The target was a CDI immunity protein domain-containing protein.

Target sequence: MLIDKQPVIQDFFSFLKSDLLDVLECLSNGEPWQDHMMGYELPEHSEENEFKEGIMIFINTSSYNEIIMKSTDFYDCLKEICVEFIGENPEQKDQVNLLIDKIKVVLNL

Starting minibinder sequence: MSIPERFLALKNEEERREFAEAQTVEELDEILAKLFDLLAEVPSDSPEAKSYKKKSRLVRKVRRRALQ

The predicted pose of the binder on its target:
Amino acid sequence: MLIDKQPVIQDFFSFLKSDLLDVLECLSNGEPWQDHMMGYELPEHSEENEFKEGIMIFINTSSYNEIIMKSTDFYDCLKEICVEFIGENPEQKDQVNLLIDKIKVVLNL
Amino acid sequence: MSIPERFLALKNEEERREFAEAQTVEELDEILAKLFDLLAEVPSDSPEAKSYKKKSRLVRKVRRRALQ
């Protein structure tokens, strides 16, 4: 559950909700994403041997922080935020669920 | 000139990579903070934003290597 995660992870997903559809689209296509404060990278976006599994997230608030999350943990946290988003935007439910299904494949879950 | 300004003034990716590789993690974080500030000042789909994102990815890569 997101509430039990490290602060960098909680902050990342808390801010992600405002850009959720853009992020889901990029993830579903296996593309990196970043705005002026935070982003993520997949293993294929990192060069040589930095990490082979998981997803790198980063956020710059009062300081720069990054962490590599296990793909399963990232996906579970992402689904929590998607449930919140759908609750606030029920008309987007089918689009969000379609993208989440594609992301599961991209993350090899 | 500051470390972030010196980084931004370099003409190509190879020079920026070499410069970044010579910096401490703290100095790399200064460069990242500047790049994030610049990203906040331009449209997200602008050529400038794309350039800053690419530079940011380079600096993050160098930073991760320095921490290994």
């Amino acid at each position: 559950m997101l509430i039990d995660k490290q602060p960098v992870i909680q902050d990342f997903f808390s801010f992600l909700k405002s850009d959720l559809l853009d992020v889901l689209e990029c993830l579903s296509n296996g593309e990196p994403w970043q705005d002026h404060m935070m982003g993520y990278e997949l293993p294929e976006h990192s060069e040589e041997n930095e990490f082979k599994e998981g997803i790198m997230i980063f956020i710059n608030t009062s300081s720069y922080n990054e962490i590599i999350m296990k793909s399963t943990d990232f996906y579970d946290c992402l689904k929590e935020i998607c449930v919140e988003f759908i609750g606030e935007n029920p008309e987007q439910k089918d689009q969000v669920n379609l993208l989440i299904d594609k992301i599961k494949v991209v993350l090899n879950l | 000139m500051s470390i972030p300004e010196r980084f931004l003034a370099l003409k190509n990716e190879e020079e920026r990579r070499e410069f970044a590789e010579a910096q401490t993690v703290e100095e790399l974080d200064e460069i990242l903070a500047k790049l994030f500030d610049l990203l906040a000042e331009v449209p997200s789909d602008s050529p400038e934003a794309k350039s800053y994102k690419k530079k940011s990815r380079l600096v993050r890569k160098v930073r991760r290597r320095a921490l290994q």

All complexes were modelled, and all binding outcomes were predicted from them rather than measured.

## Mutant 1: F36H/R60M/R64H

Binder Phe36 lay against target His36, Met37, Phe58, Asn60 and Tyr64. Binder Arg60 paired with target Glu41, and binder Arg64 with target Glu41, Glu50 and Glu66. In predicted affinity, the mutant came out far behind the starting design, which remained the running best. It could not be placed reliably, plausibly because it gave up both a hydrophobic ring and two charges suited to an acidic surface.

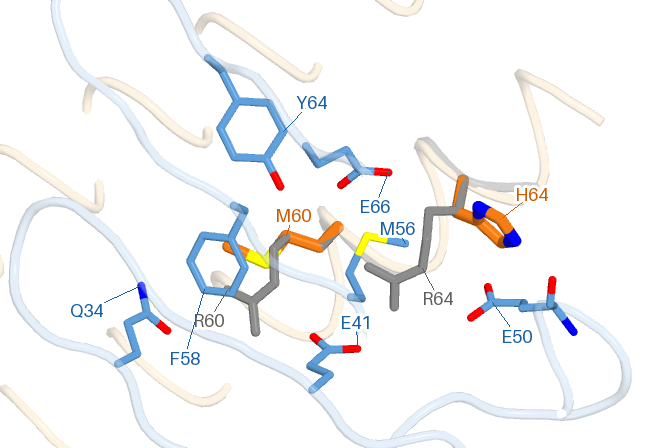
R60M and R64H overlaid on the earlier pose near target Glu41, Glu50 and Glu66, with old side chains gray, new ones orange and target residues blue. Here and below, any dashes link polar atoms that lie close in one sampled model; the discussion ignores those that don't recur across predictions.

## Mutant 2: L39R/K61Y

Binder Leu39 touched target His36, and binder Lys61 formed a salt bridge with target Glu47. With L39R/K61Y, affinity was expected to fall sharply. No dependable complex emerged. Either charging a packing position or removing the salt bridge could have been responsible.

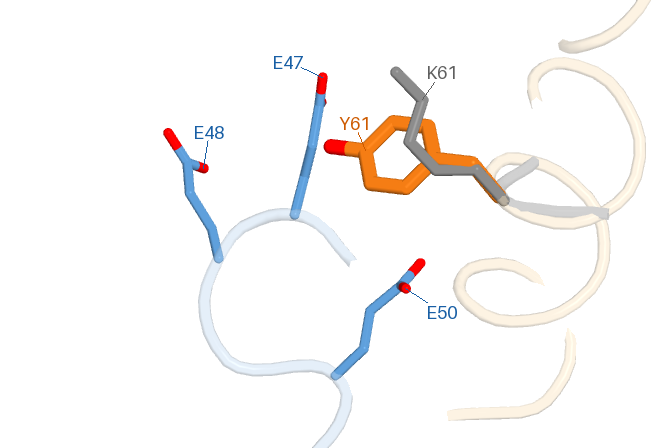
K61Y overlaid on the earlier pose near target Glu47, Glu48 and Glu50.

## Mutant 3: A40I/R60K

Binder Ala40 rested on target His36, while binder Arg60 reached target Gln34, Glu41, Phe58 and Tyr64. The pair was of interest because it severely impaired predicted binding. Its contacts were unresolved. Isoleucine may have been too bulky, or lysine, although positive, may have been a poor replacement for arginine's flat, hydrogen-bonding guanidinium group.

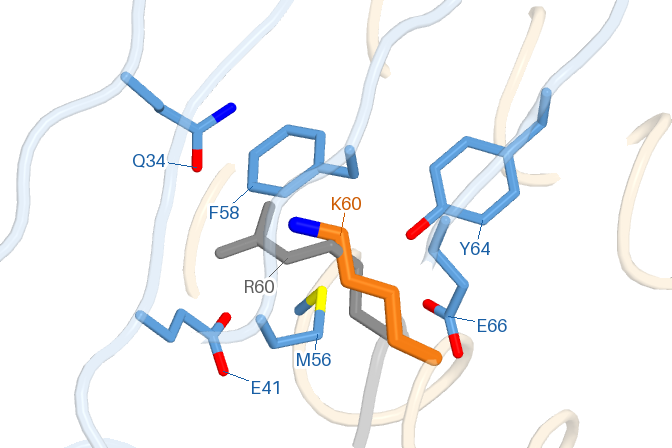
R60K with target Gln34, Glu41, Phe58 and Tyr64.

## Mutant 4: L39S/R60Y

These substitutions replaced the leucine beside target His36 and the arginine bridging to target Glu41. Predicted affinity afterwards was greatly reduced, and the binding mode was uncertain. Serine offers little nonpolar surface and tyrosine no positive charge, so both may have contributed.

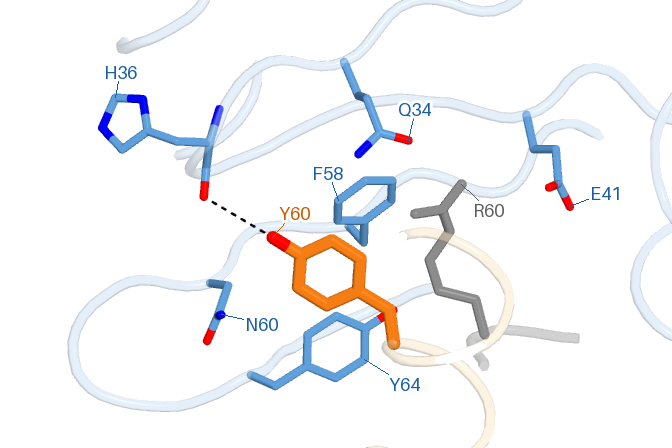
R60Y with target Glu41, Phe58 and Tyr64.

## Mutant 5: A33K/F36Y/K61R

In the binder, Ala33 grazed target Asn60, Phe36 occupied the patch around target Met37 and Phe58, and Lys61 paired with target Glu47. The mutant's computed affinity decreased steeply. Without a trustworthy structure, the loss could not be assigned to any one of the three larger side chains.

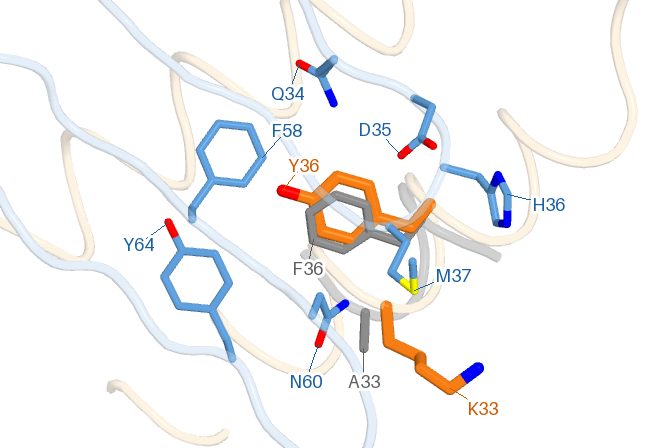
F36Y and A33K with target Met37, Phe58 and Asn60.

## Mutant 6: L39I

Binder Leu39, which packed against target His36, was exchanged for its isomer. Set against the running best, L39I came out ahead in predicted affinity and was carried forward. Isoleucine kept the contact, while binder Arg60 lost its hydrogen bond to target Gln34. The altered branching may have fitted better, but the contacts did not explain the gain.

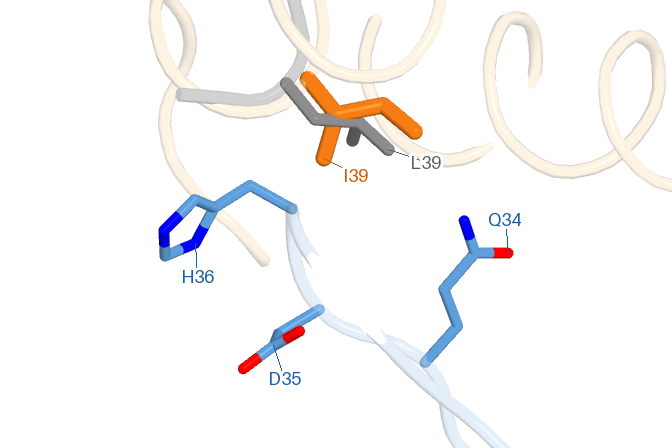
L39I with target Gln34, Asp35 and His36.

## Mutant 7: A22R/S56N

Binder Ala22 had no persistent target contact, whereas binder Ser56 hydrogen-bonded to target Gln34. With A22R/S56N, affinity was expected to increase, and both substitutions joined the running best. The arginine found no steady partner, and the asparagine retained the hydrogen bond. Its longer amide side chain may have met the glutamine more comfortably, although neither substitution was tested alone.

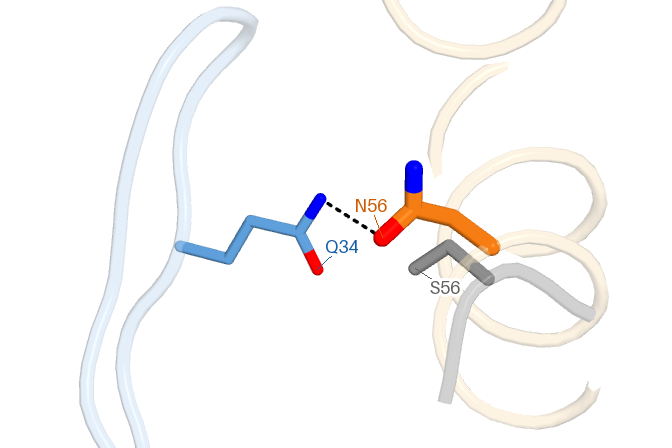
S56N with target Gln34.

## Mutant 8: L32V

Binder Leu32 leaned on target Tyr64. L32V merited attention because it greatly weakened modelled binding. Valine still touched the tyrosine, and binder Arg57 and Arg64 gained packing against target Glu41 and Glu66, respectively. Valine's shorter reach or lower helix propensity may have mattered, as the contacts alone did not account for the loss.

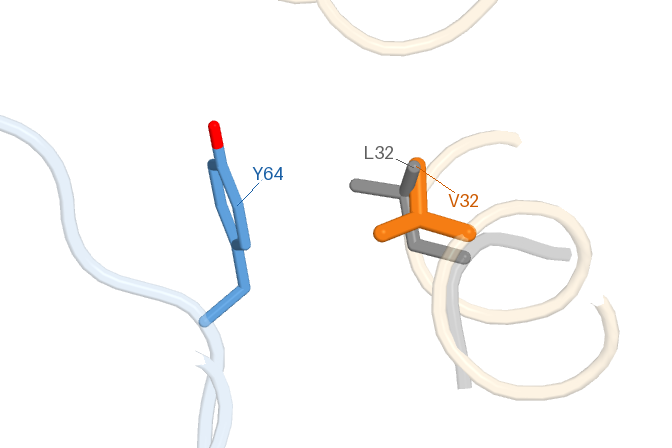
L32V with target Tyr64.

## Mutant 9: A33G/F36D/I39V

Binder Ala33 lay at the edge of target Asn60, and binder Phe36 and Ile39 both touched target His36. After these substitutions, predicted affinity was much lower, and no reliable arrangement was found. Aspartate probably suited the phenylalanine's largely nonpolar site poorly, and glycine and valine may also have weakened the helix.

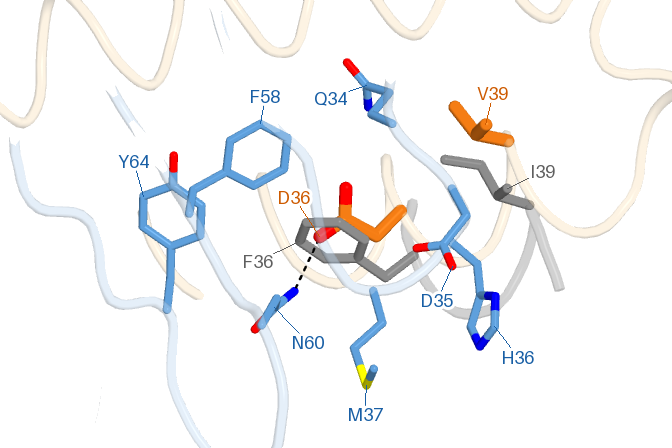
F36D and I39V with target His36, Met37 and Phe58.

## Mutant 10: D29P

Binder Asp29 only brushed target Tyr64. The D29P mutant's predicted affinity decreased. Proline made no lasting contact, although binder Arg64 gained a salt bridge to target Glu41 and packing against target Glu66. Lacking a backbone amide hydrogen, proline may have disturbed the helix carrying binder Leu32 and Phe36.

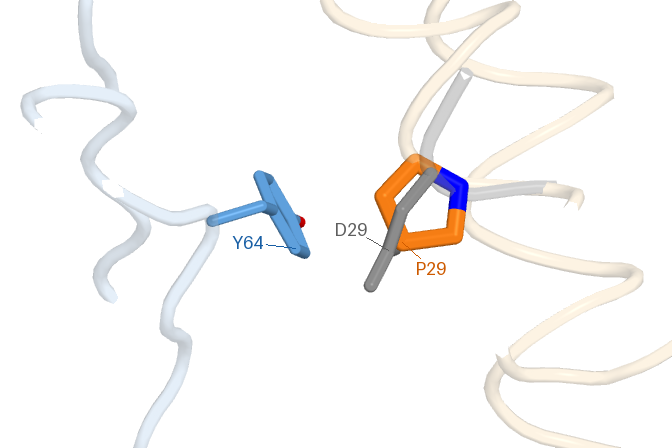
D29P with target Tyr64.

## Mutant 11: E21Q

Glu21, in the binder's second helix, had no stable target contact. E21Q came out about even with the running best in computed affinity and was not retained. Glutamine likewise found no partner, suggesting that this charge mattered little.

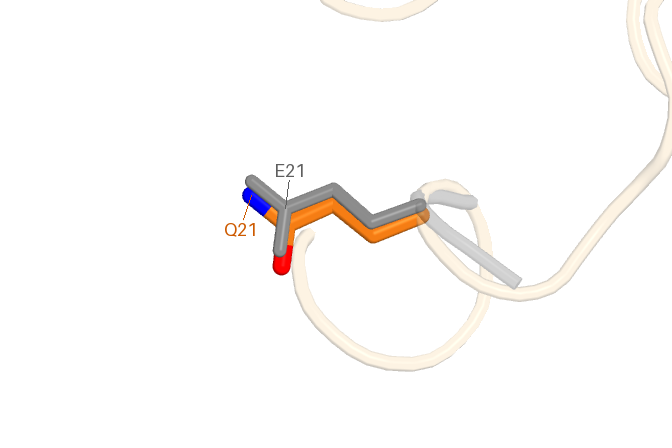
E21Q, with no target residue near enough to draw.

## Mutant 12: I39L/K55Q

Binder Ile39 sat against target His36, while binder Lys55 had no regular partner. With I39L/K55Q, affinity was expected to stay about the same, and the running best stood. Leucine kept the histidine contact and glutamine added none. The earlier advantage of isoleucine may therefore have depended on context, or its loss was offset by K55Q.

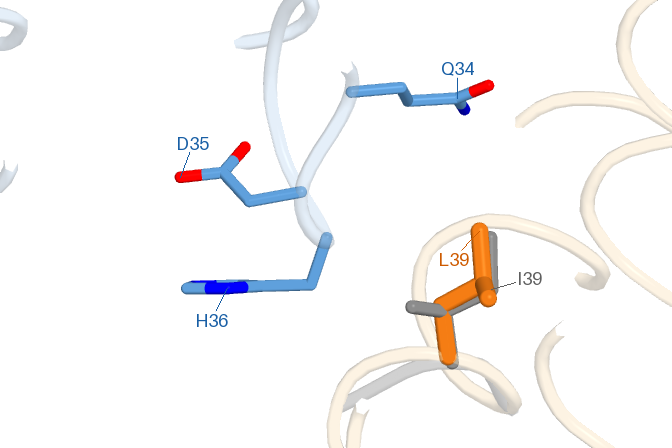
I39L with target Gln34, Asp35 and His36.

## Mutant 13: F36Y

Binder Phe36 contacted target His36, Met37, Phe58, Asn60 and Tyr64. F36Y was instructive because a single added hydroxyl severely impaired predicted binding. Tyrosine lost target Phe58 while keeping the other neighbours, suggesting that the site accommodated a polar ring tip poorly. This substitution might also have sufficed to explain mutant 5.

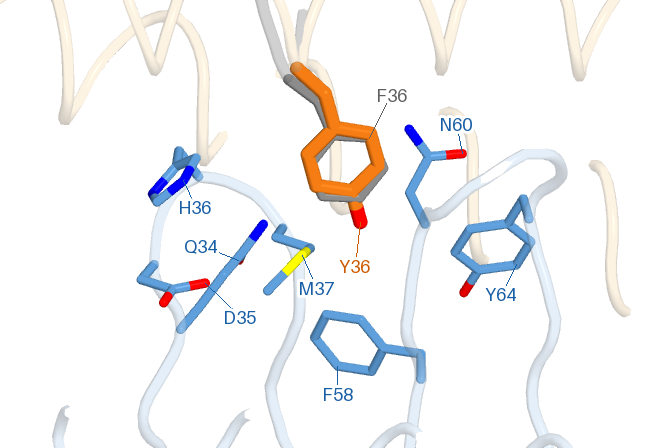
F36Y with target His36, Met37, Phe58, Asn60 and Tyr64.

## Mutant 14: L32W/N56T/R60L

Binder Leu32 and Arg60 both touched target Tyr64, the arginine also paired with target Glu41, and binder Asn56 hydrogen-bonded to target Gln34. Modelled affinity after the substitutions was greatly reduced. The binder's position was unresolved, leaving crowding by tryptophan, threonine's shorter reach and the missing charge as possible causes.

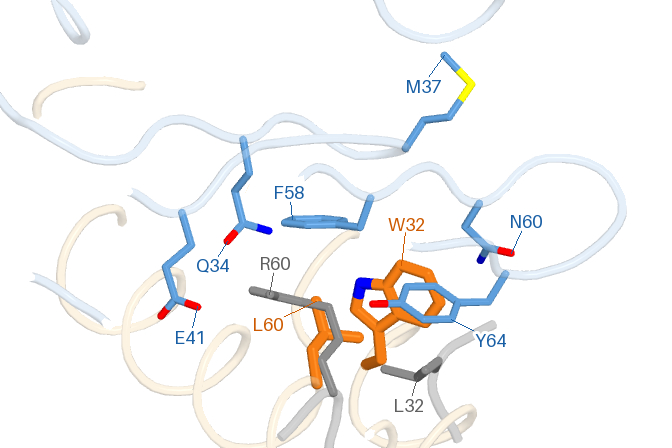
R60L and L32W with target Glu41, Phe58 and Tyr64.

## Mutant 15: L32V/A33N/F36N

Binder Leu32 and Phe36 shared target Tyr64, and binder Ala33 lightly touched target Asn60. The mutant's predicted affinity dropped steeply, and no credible complex was obtained. L32V had already been costly alone, and exchanging the aromatic ring for a small amide probably removed further packing.

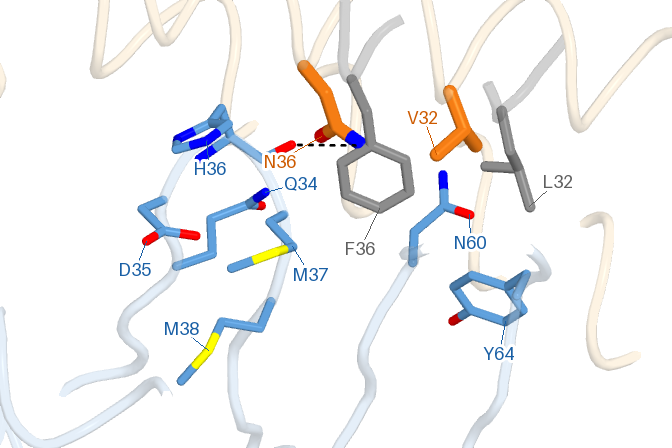
F36N and L32V with target His36, Met37, Asn60 and Tyr64.

## Mutant 16: A40G/E48A/K61R

In the binder, Ala40 met target His36, Glu48 had no steady contact, and Lys61 bridged to target Glu47. The mutant came out ahead in predicted affinity and became the running best. Its arginine kept the bridge and added packing against target Glu50, while glycine scarcely reached the histidine. Binder Ile39 gained contact with target Asp35, and binder Lys53 lost a hydrogen bond to the backbone of target Gln34. Arginine's broader contact and the removal of a negative charge could both have suited this acidic target, but their effects were not separated.

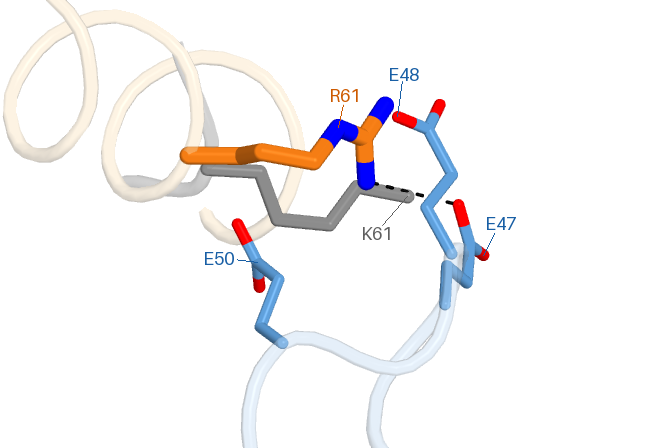
K61R with target Glu47, Glu48 and Glu50.

## Mutant 17: N56A/R61K

Binder Asn56 hydrogen-bonded to target Gln34, and binder Arg61 engaged target Glu47 and Glu50. With N56A/R61K, affinity was expected to decrease. Alanine hardly reached the glutamine, and lysine paired with target Glu48 instead. Binder Phe36 gained contact with target Gln34, but binder Arg57 and Arg64 lost target Glu47 and Met56, respectively. Either the missing hydrogen bond or the rearranged salt bridges could have explained the decline.

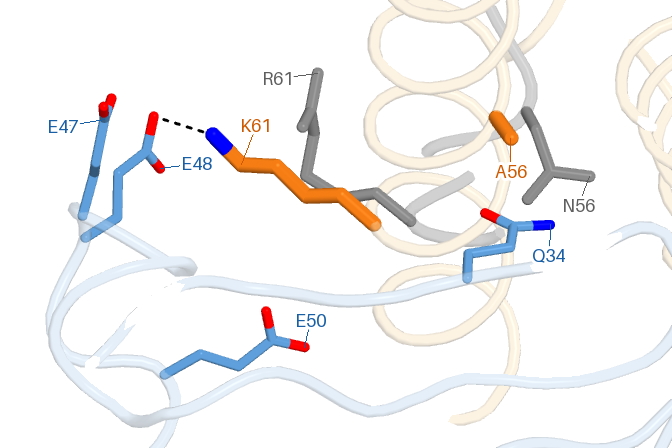
R61K and N56A with target Gln34, Glu47, Glu48 and Glu50.

## Mutant 18: L67R

Leu67, near the binder's C-terminus, made no sustained target contact. L67R was informative because it left predicted binding essentially unchanged, and it was not kept. The arginine found no steady partner, and binder Arg57 lost its bridge to target Glu47. Extra positive charge alone apparently offered little here.

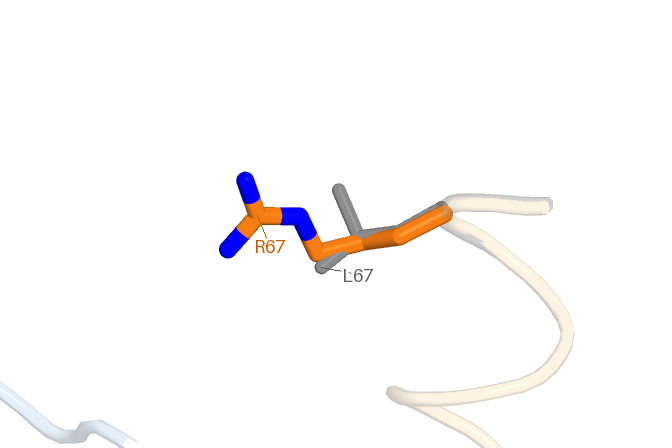
L67R, with no target residue near enough to draw.

## What the predictions favored

The best design was mutant 16, which carried A22R/L39I/A40G/E48A/S56N/K61R and was predicted to bind far better than the starting design.

Final sequence: MSIPERFLALKNEEERREFAERQTVEELDEILAKLFDLIGEVPSDSPAAKSYKKKNRLVRRVRRRALQ

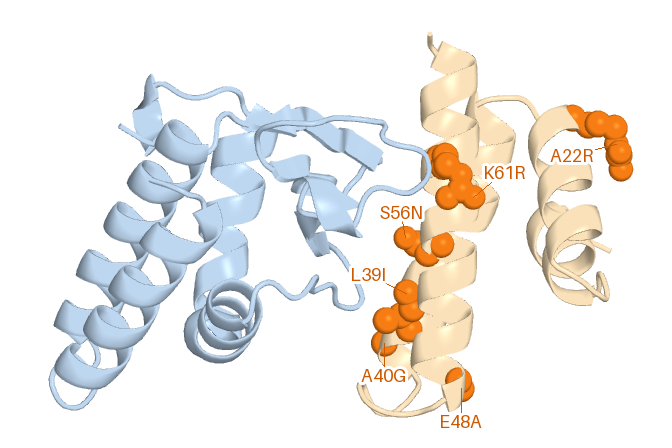
The final complex, with the target pale blue, the binder pale orange and side chains that differ from the start as orange spheres.

The predictions favored a nonpolar face on the binder's third helix. Its centre was Phe36, set among target His36, Met37, Phe58, Asn60 and Tyr64. Beside it, binder Leu32 met target Tyr64, and isoleucine at binder position 39 met target Asp35 and His36, although leucine was tolerated there in one mutant.

On the fourth helix, they favored polar and long basic side chains. Binder Lys53 and Asn56 engaged target Gln34, binder Arg60 combined a salt bridge to target Glu41 with aromatic packing, and binder Arg63 lay against target Tyr64. Binder Arg57, Arg61, Arg64 and Arg65 complemented the acidic patch of target Glu47, Glu48, Glu50 and Glu66.

The predictions disfavored tyrosine at binder position 36, valine at 32 and proline at 29, each tested alone. Every mutant that replaced binder Arg60 also fared far worse, although each carried other substitutions. Single charge changes outside the interface made little predicted difference.